# Mutating an antibody Fv against a bacterial YdhG-like protein

The starting design was an antibody Fv modelled against a bacterial YdhG-like domain-containing protein. Its heavy chain (HC) lay mainly along a helix near the target's N-terminus, while its light chain (LC) covered neighbouring strands and loops. All structures and outcomes here are computed predictions, not laboratory measurements.

Target sequence: MPSQRINQLLEDIQFLNPAHFELLQGVRKLVLELDRTMTEEVKYGGILFSANKAFCGIFAYSQHVSLEFSAGASLPDPHQILEGAGKLRRHIKLRSLPDAATKRVFEYLMAAYKMRAASA

Starting design: VH: QVQLVQSGAEVKKPGSSVKVSCKASGGTFKLFIYSWVRQAPGQGLEYLGYIDDVDLETRYNQKFKGRVTITADKSTSTAYMELSSLRSEDTAVYYCARWYWGPDGDEQFDYWGQGTMVTVSS VL: DVVMTQSPLSLPVTLGQPASISCRSSQSLLDSFGYEPLYWFQQRPGQSPRRLIYKASNRVSGVPDRFSGSGSGTDFTLKISRVEAEDVGVYYCMQDLQDPYTFGQGTKLEIK

Here is the predicted structure of the unmutated complex.
Amino acid sequence: MPSQRINQLLEDIQFLNPAHFELLQGVRKLVLELDRTMTEEVKYGGILFSANKAFCGIFAYSQHVSLEFSAGASLPDPHQILEGAGKLRRHIKLRSLPDAATKRVFEYLMAAYKMRAASA
Amino acid sequence: QVQLVQSGAEVKKPGSSVKVSCKASGGTFKLFIYSWVRQAPGQGLEYLGYIDDVDLETRYNQKFKGRVTITADKSTSTAYMELSSLRSEDTAVYYCARWYWGPDGDEQFDYWGQGTMVTVSS
Amino acid sequence: DVVMTQSPLSLPVTLGQPASISCRSSQSLLDSFGYEPLYWFQQRPGQSPRRLIYKASNRVSGVPDRFSGSGSGTDFTLKISRVEAEDVGVYYCMQDLQDPYTFGQGTKLEIK
Repeated sequence: MPSQRINQLLEDIQFLNPAHFELLQGVRKLVLELDRTMTEEVKYGGILFSANKAFCGIFAYSQHVSLEFSAGASLPDPHQILEGAGKLRRHIKLRSLPDAATKRVFEYLMAAYKMRAASA
Repeated sequence: QVQLVQSGAEVKKPGSSVKVSCKASGGTFKLFIYSWVRQAPGQGLEYLGYIDDVDLETRYNQKFKGRVTITADKSTSTAYMELSSLRSEDTAVYYCARWYWGPDGDEQFDYWGQGTMVTVSS
Repeated sequence: DVVMTQSPLSLPVTLGQPASISCRSSQSLLDSFGYEPLYWFQQRPGQSPRRLIYKASNRVSGVPDRFSGSGSGTDFTLKISRVEAEDVGVYYCMQDLQDPYTFGQGTKLEIK
């Protein structure tokens, strides 16, 4: 039943903002490619991802798509891309698909994924 | 614009049951749960349970174990809450609420019914 | 059950002045993704409740910006920067980290 909720959320996002739908789907594909055991759940209006442990979330807000790292505060940020002031979470705001490359989304995803695996 | 209209007030004797309906109309999004919350006179809010609009799974506050049953009929967009073995302390206004977790912060809505007064007296 | 404790329970405020309501949970509300599912609700006299704040600090669309939520872990605060007459009512915090979802006792805000 998680797939039913994921599909319904994606339909709602596509209805509200097709560009954000395409952007979220692109980032989602990158996350799912990291680990075949990656699981998805709908929560807080977005998709939360886990591979044994909580990993990240993707949210389609009105003005941007947000990729949010559960342990982002511990993540190396050599390019000063991460935003957020919380104790644990950091995020990357994306407004278009080219932002994924300019803000080095895959590099940060790989780093977060490797950090998660090392702690297991 | 979602509207929730609940069934009318009821007066019940101890030991009996009550079934409150909550009919929803309007709205274009489908990621809802129907929650039931009650408020005794002059008291705060108390959660009873919910039913998920997608898969019809239910979760109940264990304080009410065995006494509360929540159902839904998708064909009529109506949720129901039945409370059995009524006691005087069950006297309260019973609210249904339809919570929406949309994709945008601007789409984080909750819609509440008008409330249904249930009075349990001997 | 997670116990939610509000203070004060009664809050008389002069129009135009700030108001602050505290909510403390009996255990941390931090979930495994780093979110706190802490909500604030407003119930005006004679009306059904409505949500003001979700995820501890996010305002629901249509809620005036004089309302703000803050806090983490076990300690949370709802602030109203400048109280208006329409703000009279009872305010509840709620958690949905664990079943059953639980509410605080309520804080009655009144204009003095």

Numbering is sequential along each chain, not by an antibody scheme. Binder residues carry HC or LC, and unprefixed residues belong to the target.

On the helix, HC K30 and HC L31 rested against Q8, HC D52 paired with R5, and HC P103 touched L9, D12, I13 and L16. Nearby, HC W101, LC D31, LC Y35 and LC K55 gathered around the loop residue Y44, and LC F33 lay against L48, F49 and A54. Each trial mutated the baseline, meaning the best design so far.

## Trial 1: HC G102R

Arginine replaced HC G102, a CDR-H3 glycine that only grazed Y44 and G45. The variant behaved as an improved binder in the prediction and became the baseline.

The arginine itself just brushed L16 and G45, but its surroundings shifted. HC T28 met F15, and the backbones of HC K30 and HC L31 hydrogen-bonded to D12, while HC P103 left L9, D12 and I13. The gain may have come from this reseating along the helix.

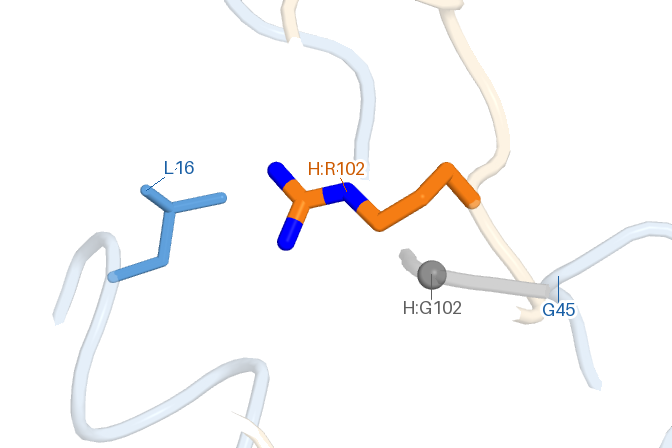
HC G102R near L16 and G45, with the old side chain in gray, the new one in orange and target residues in blue. Throughout, dashed lines are the polar contacts of just the one model drawn; only those that persist from model to model count as bonds in the text.

## Trial 2: LC G34Q

In CDR-L1, LC G34, whose backbone hydrogen-bonded to R89, became glutamine. This binder was expected to bind about as avidly as the baseline, which stayed in place.

Glutamine kept the bond and leaned against S70, L88 and R89, but LC L30 lost touch with L88. The gains and the loss may have cancelled.

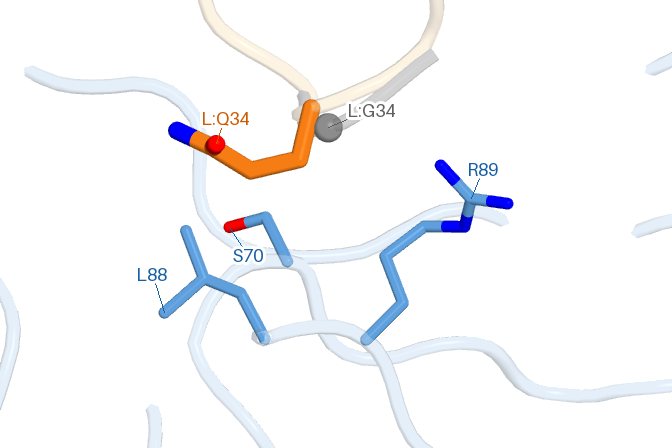
LC G34Q with the target's S70, L88 and R89.

## Trial 3: LC D31W

Tryptophan replaced LC D31, a CDR-L1 aspartate that formed a salt bridge with K43 and both touched and hydrogen-bonded to Y44. All told, the variant was predicted to bind far more weakly and was dropped.

No reliable pose emerged. Losing the charge pairing and adding a bulky ring were both plausible causes.

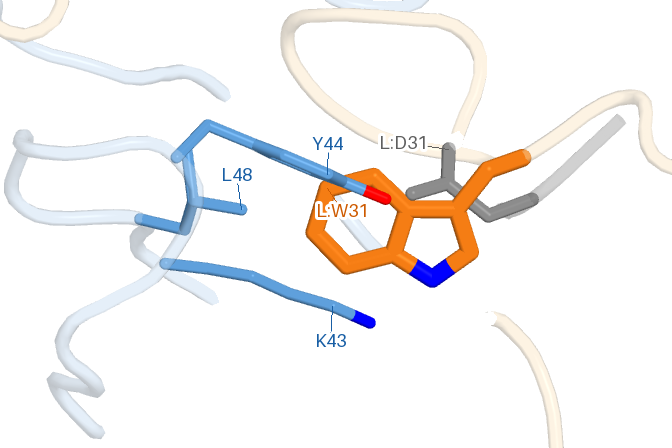
LC D31W laid onto the earlier design's pose, beside K43, Y44 and L48.

## Trial 4: LC G34W

LC G34, with its backbone bond to R89, was next changed to tryptophan. The variant was modelled as a severely compromised binder, so glycine stayed.

The Fv could not be placed with confidence. Since glutamine had been tolerated, the large, rigid indole probably exceeded the available room.

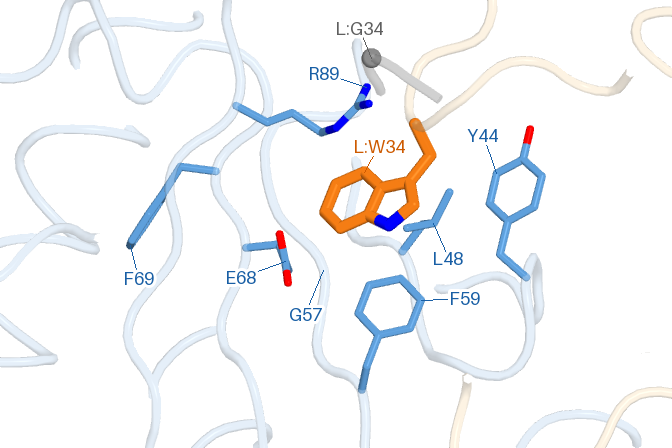
LC G34W among target residues including Y44, F59, E68 and R89.

## Trial 5: HC P103Y

Tyrosine replaced HC P103 in CDR-H3, which by now only skimmed Y44 and G45. This binder was expected to bind less avidly than the baseline and was set aside.

Tyrosine reached L16, N17, Y61 and S62 and hydrogen-bonded to N17, so the contacts did not explain the decline. Proline restricts the backbone and may have held the loop in a useful shape.

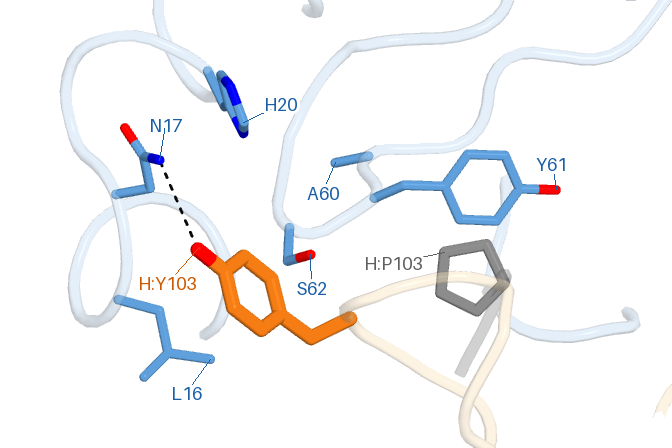
HC P103Y near L16, N17, Y61 and S62, with the old binder laid onto the new pose.

## Trial 6: LC D31Q

LC D31, the partner of K43 and Y44, became glutamine. Overall, predicted binding was much weaker, and the baseline stood.

There was no dependable pose to inspect. Glutamine can hydrogen-bond but is neutral and longer than aspartate, suggesting that polarity alone was insufficient here.

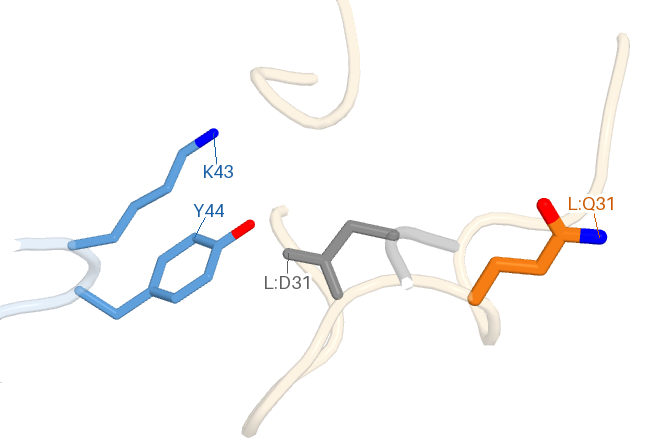
LC D31Q with the target's K43 and Y44.

## Trial 7: LC D31V

Valine took the place of the same aspartate beside K43 and Y44. In the prediction, this variant behaved as a badly compromised binder and was not kept.

Its placement was again uncertain. With bulky, polar and small hydrophobic replacements all faring poorly, the likeliest common cause was loss of the short, negatively charged side chain.

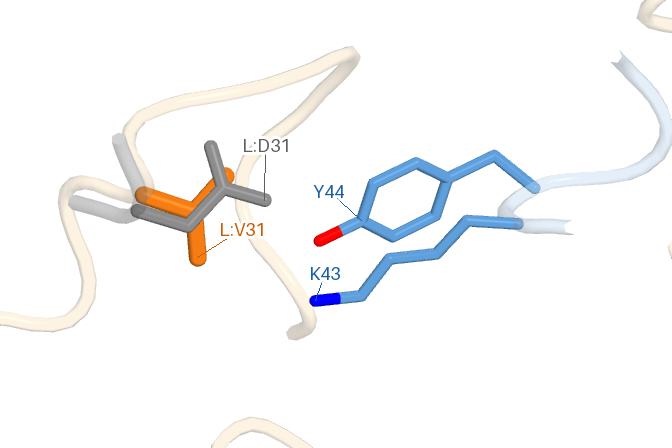
LC D31V laid onto the earlier design's pose, beside K43 and Y44.

## Trial 8: HC K30S

Serine replaced HC K30 in CDR-H1, which lay against Q8 and bonded to D12 through its backbone. The resulting binder was predicted to bind less avidly than the baseline, so lysine remained.

Serine still touched Q8, but the D12 bond disappeared. HC L31 also left Q8 and LC P37 left Y44, although HC P103 regained D12, I13 and L16. Lysine's long side chain may have helped seat CDR-H1 on the helix.

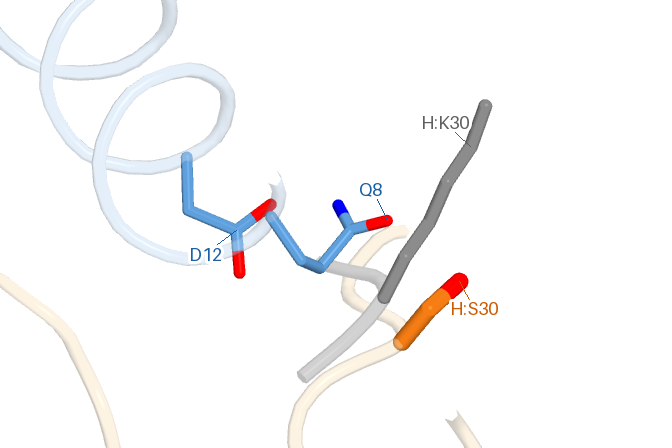
HC K30S with the target's Q8 and D12.

## Trial 9: HC T28M

HC T28, resting on F15 from CDR-H1, became methionine. All told, computed binding was weaker, and the mutation was dropped.

Methionine kept the F15 contact. Elsewhere, HC P103 gained D12, HC D104 formed a backbone bond with S62, LC F33 traded F49 and A54 for C56, and LC L30 lost L88. These distant light-chain losses may have outweighed the gains.

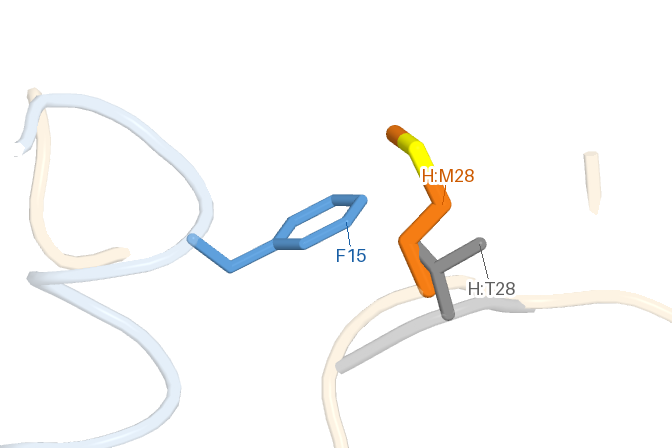
HC T28M beside the target's F15.

## Trial 10: LC G34A

Alanine replaced LC G34, the glycine bonded through its backbone to R89. The variant was modelled as an improved binder and became the baseline, carrying HC G102R with it.

Alanine preserved the bond and nestled against L88 and R89, while HC D55 gained a salt bridge with R5. A methyl group apparently filled a small space without displacing LC L30 from L88, as glutamine had, or demanding the room that tryptophan would.

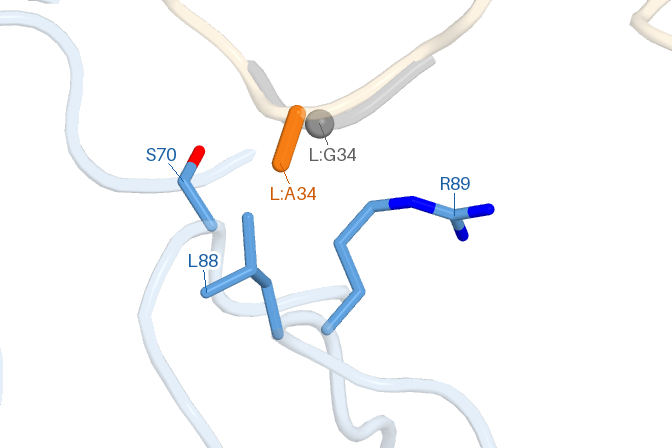
LC G34A with the target's S70, L88 and R89.

## Trial 11: LC Y35F

Phenylalanine replaced LC Y35 in CDR-L1, which contacted Y44, F59 and R89 and hydrogen-bonded to E68. This binder was expected to bind far less avidly than the baseline and was discarded.

The ring still met Y44 and R89 but lost F59 and the E68 bond. HC D55 lost its bridge to R5 and HC R102 a bond to the A60 backbone, while HC D104 and LC F33 picked up contacts. The tyrosine hydroxyl probably anchored the ring to the E68 carboxylate and steadied the wider interface.

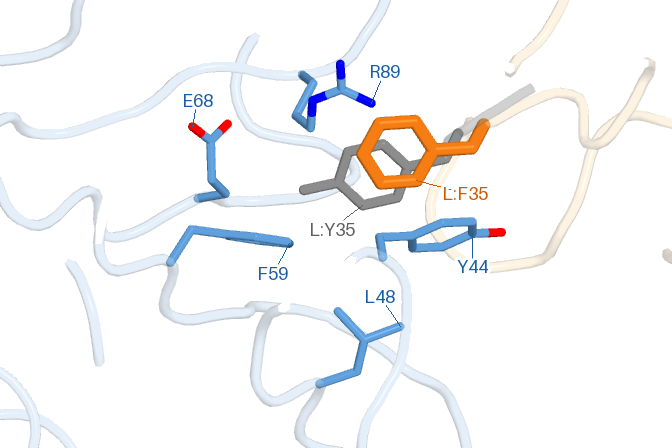
LC Y35F among Y44, L48, F59, E68 and R89.

## Trial 12: HC D52S

HC D52 in CDR-H2, which lay against R5 and formed a salt bridge with it, became serine. On balance, the variant was predicted to bind more strongly, and it became the baseline.

Serine hardly reached R5, and HC W101 lost a backbone bond with G45, so the contact changes offered no clear explanation. HC D55 and HC E57 both paired with R5 in this design, and removing a neighbouring acid may have eased charge crowding.

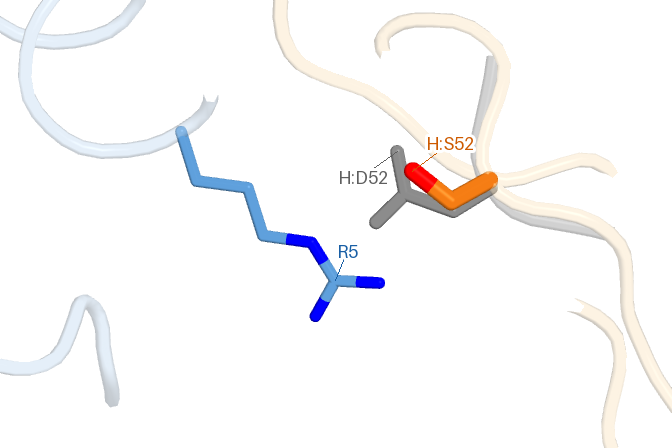
HC D52S beside the target's R5.

## Trial 13: HC W101D

Aspartate replaced HC W101 in CDR-H3, which now leaned on K43. The variant behaved in the prediction as roughly equivalent to the baseline, which was retained.

Aspartate hydrogen-bonded to the G45 backbone, while HC D55 and HC E57 lost their bridges to R5. The new bond may have offset the losses, and the large ring appeared dispensable.

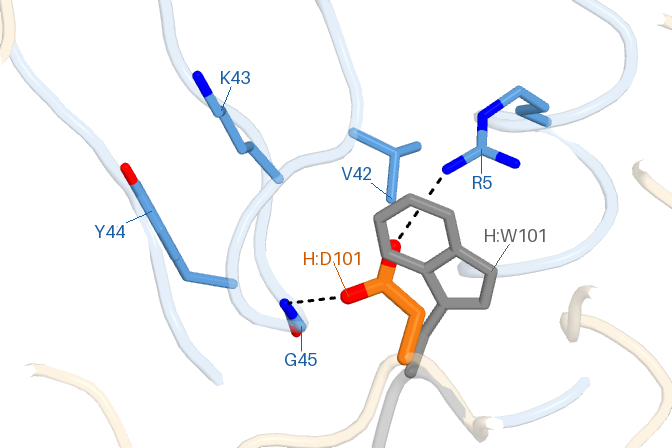
HC W101D with target residues including R5, K43, Y44 and G45.

## Trial 14: LC P37M

LC P37, a CDR-L1 proline set against Y44, became methionine. This binder was expected to bind much less avidly than the baseline, so proline stayed.

Methionine still touched Y44, but LC F33 moved from F49 and A54 to C56 and F59. HC P103 also reached F59, and HC L31 left R5. Proline had probably supported the shape of CDR-L1.

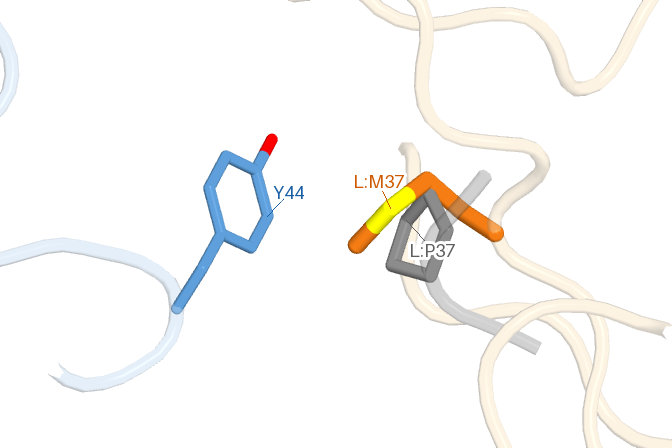
LC P37M beside the target's Y44.

## The design with HC D52S + HC G102R + LC G34A

The best design overall combined HC D52S + HC G102R + LC G34A. It ranked far above the start in predicted binding, with a confidently modelled interface.

Final design: VH: QVQLVQSGAEVKKPGSSVKVSCKASGGTFKLFIYSWVRQAPGQGLEYLGYISDVDLETRYNQKFKGRVTITADKSTSTAYMELSSLRSEDTAVYYCARWYWRPDGDEQFDYWGQGTMVTVSS VL: DVVMTQSPLSLPVTLGQPASISCRSSQSLLDSFAYEPLYWFQQRPGQSPRRLIYKASNRVSGVPDRFSGSGSGTDFTLKISRVEAEDVGVYYCMQDLQDPYTFGQGTKLEIK

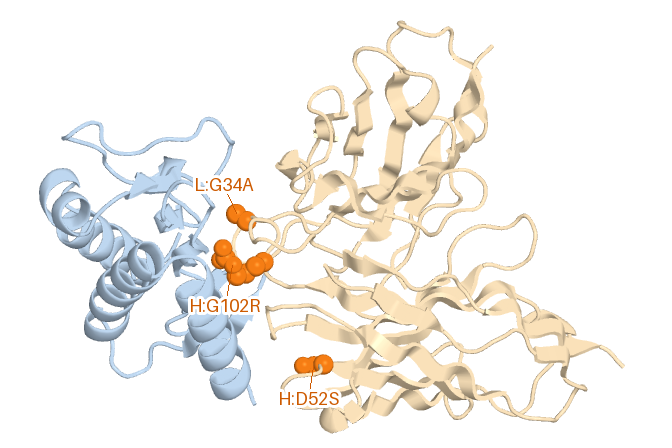
The whole final complex, with the target in pale blue, the binder in pale orange and side chains that differ from the start as orange spheres.

## What this target wants from a binder

The predictions favored a precisely fitted CDR-L1 around Y44: aspartate at LC 31 for K43 and Y44, tyrosine at LC 35 for E68, and proline at LC 37. Beside L88 and R89, alanine suited LC 34 best. LC F33 covered L48, F49 and A54, though it was never mutated.

Toward the helix, they favored threonine at HC 28, lysine at HC 30, arginine at HC 102 and proline at HC 103, with CDR-H1 backbone bonds to D12. Near R5, small, neutral serine was preferred at HC 52, leaving the salt bridges to HC D55 and HC E57. HC 101 accepted either tryptophan or aspartate.

The predictions argued against removing the LC 31 carboxylate or LC 35 hydroxyl, placing a large ring at LC 34, or swapping either loop proline for a bulkier residue. Extra contacts alone were a poor guide to predicted binding.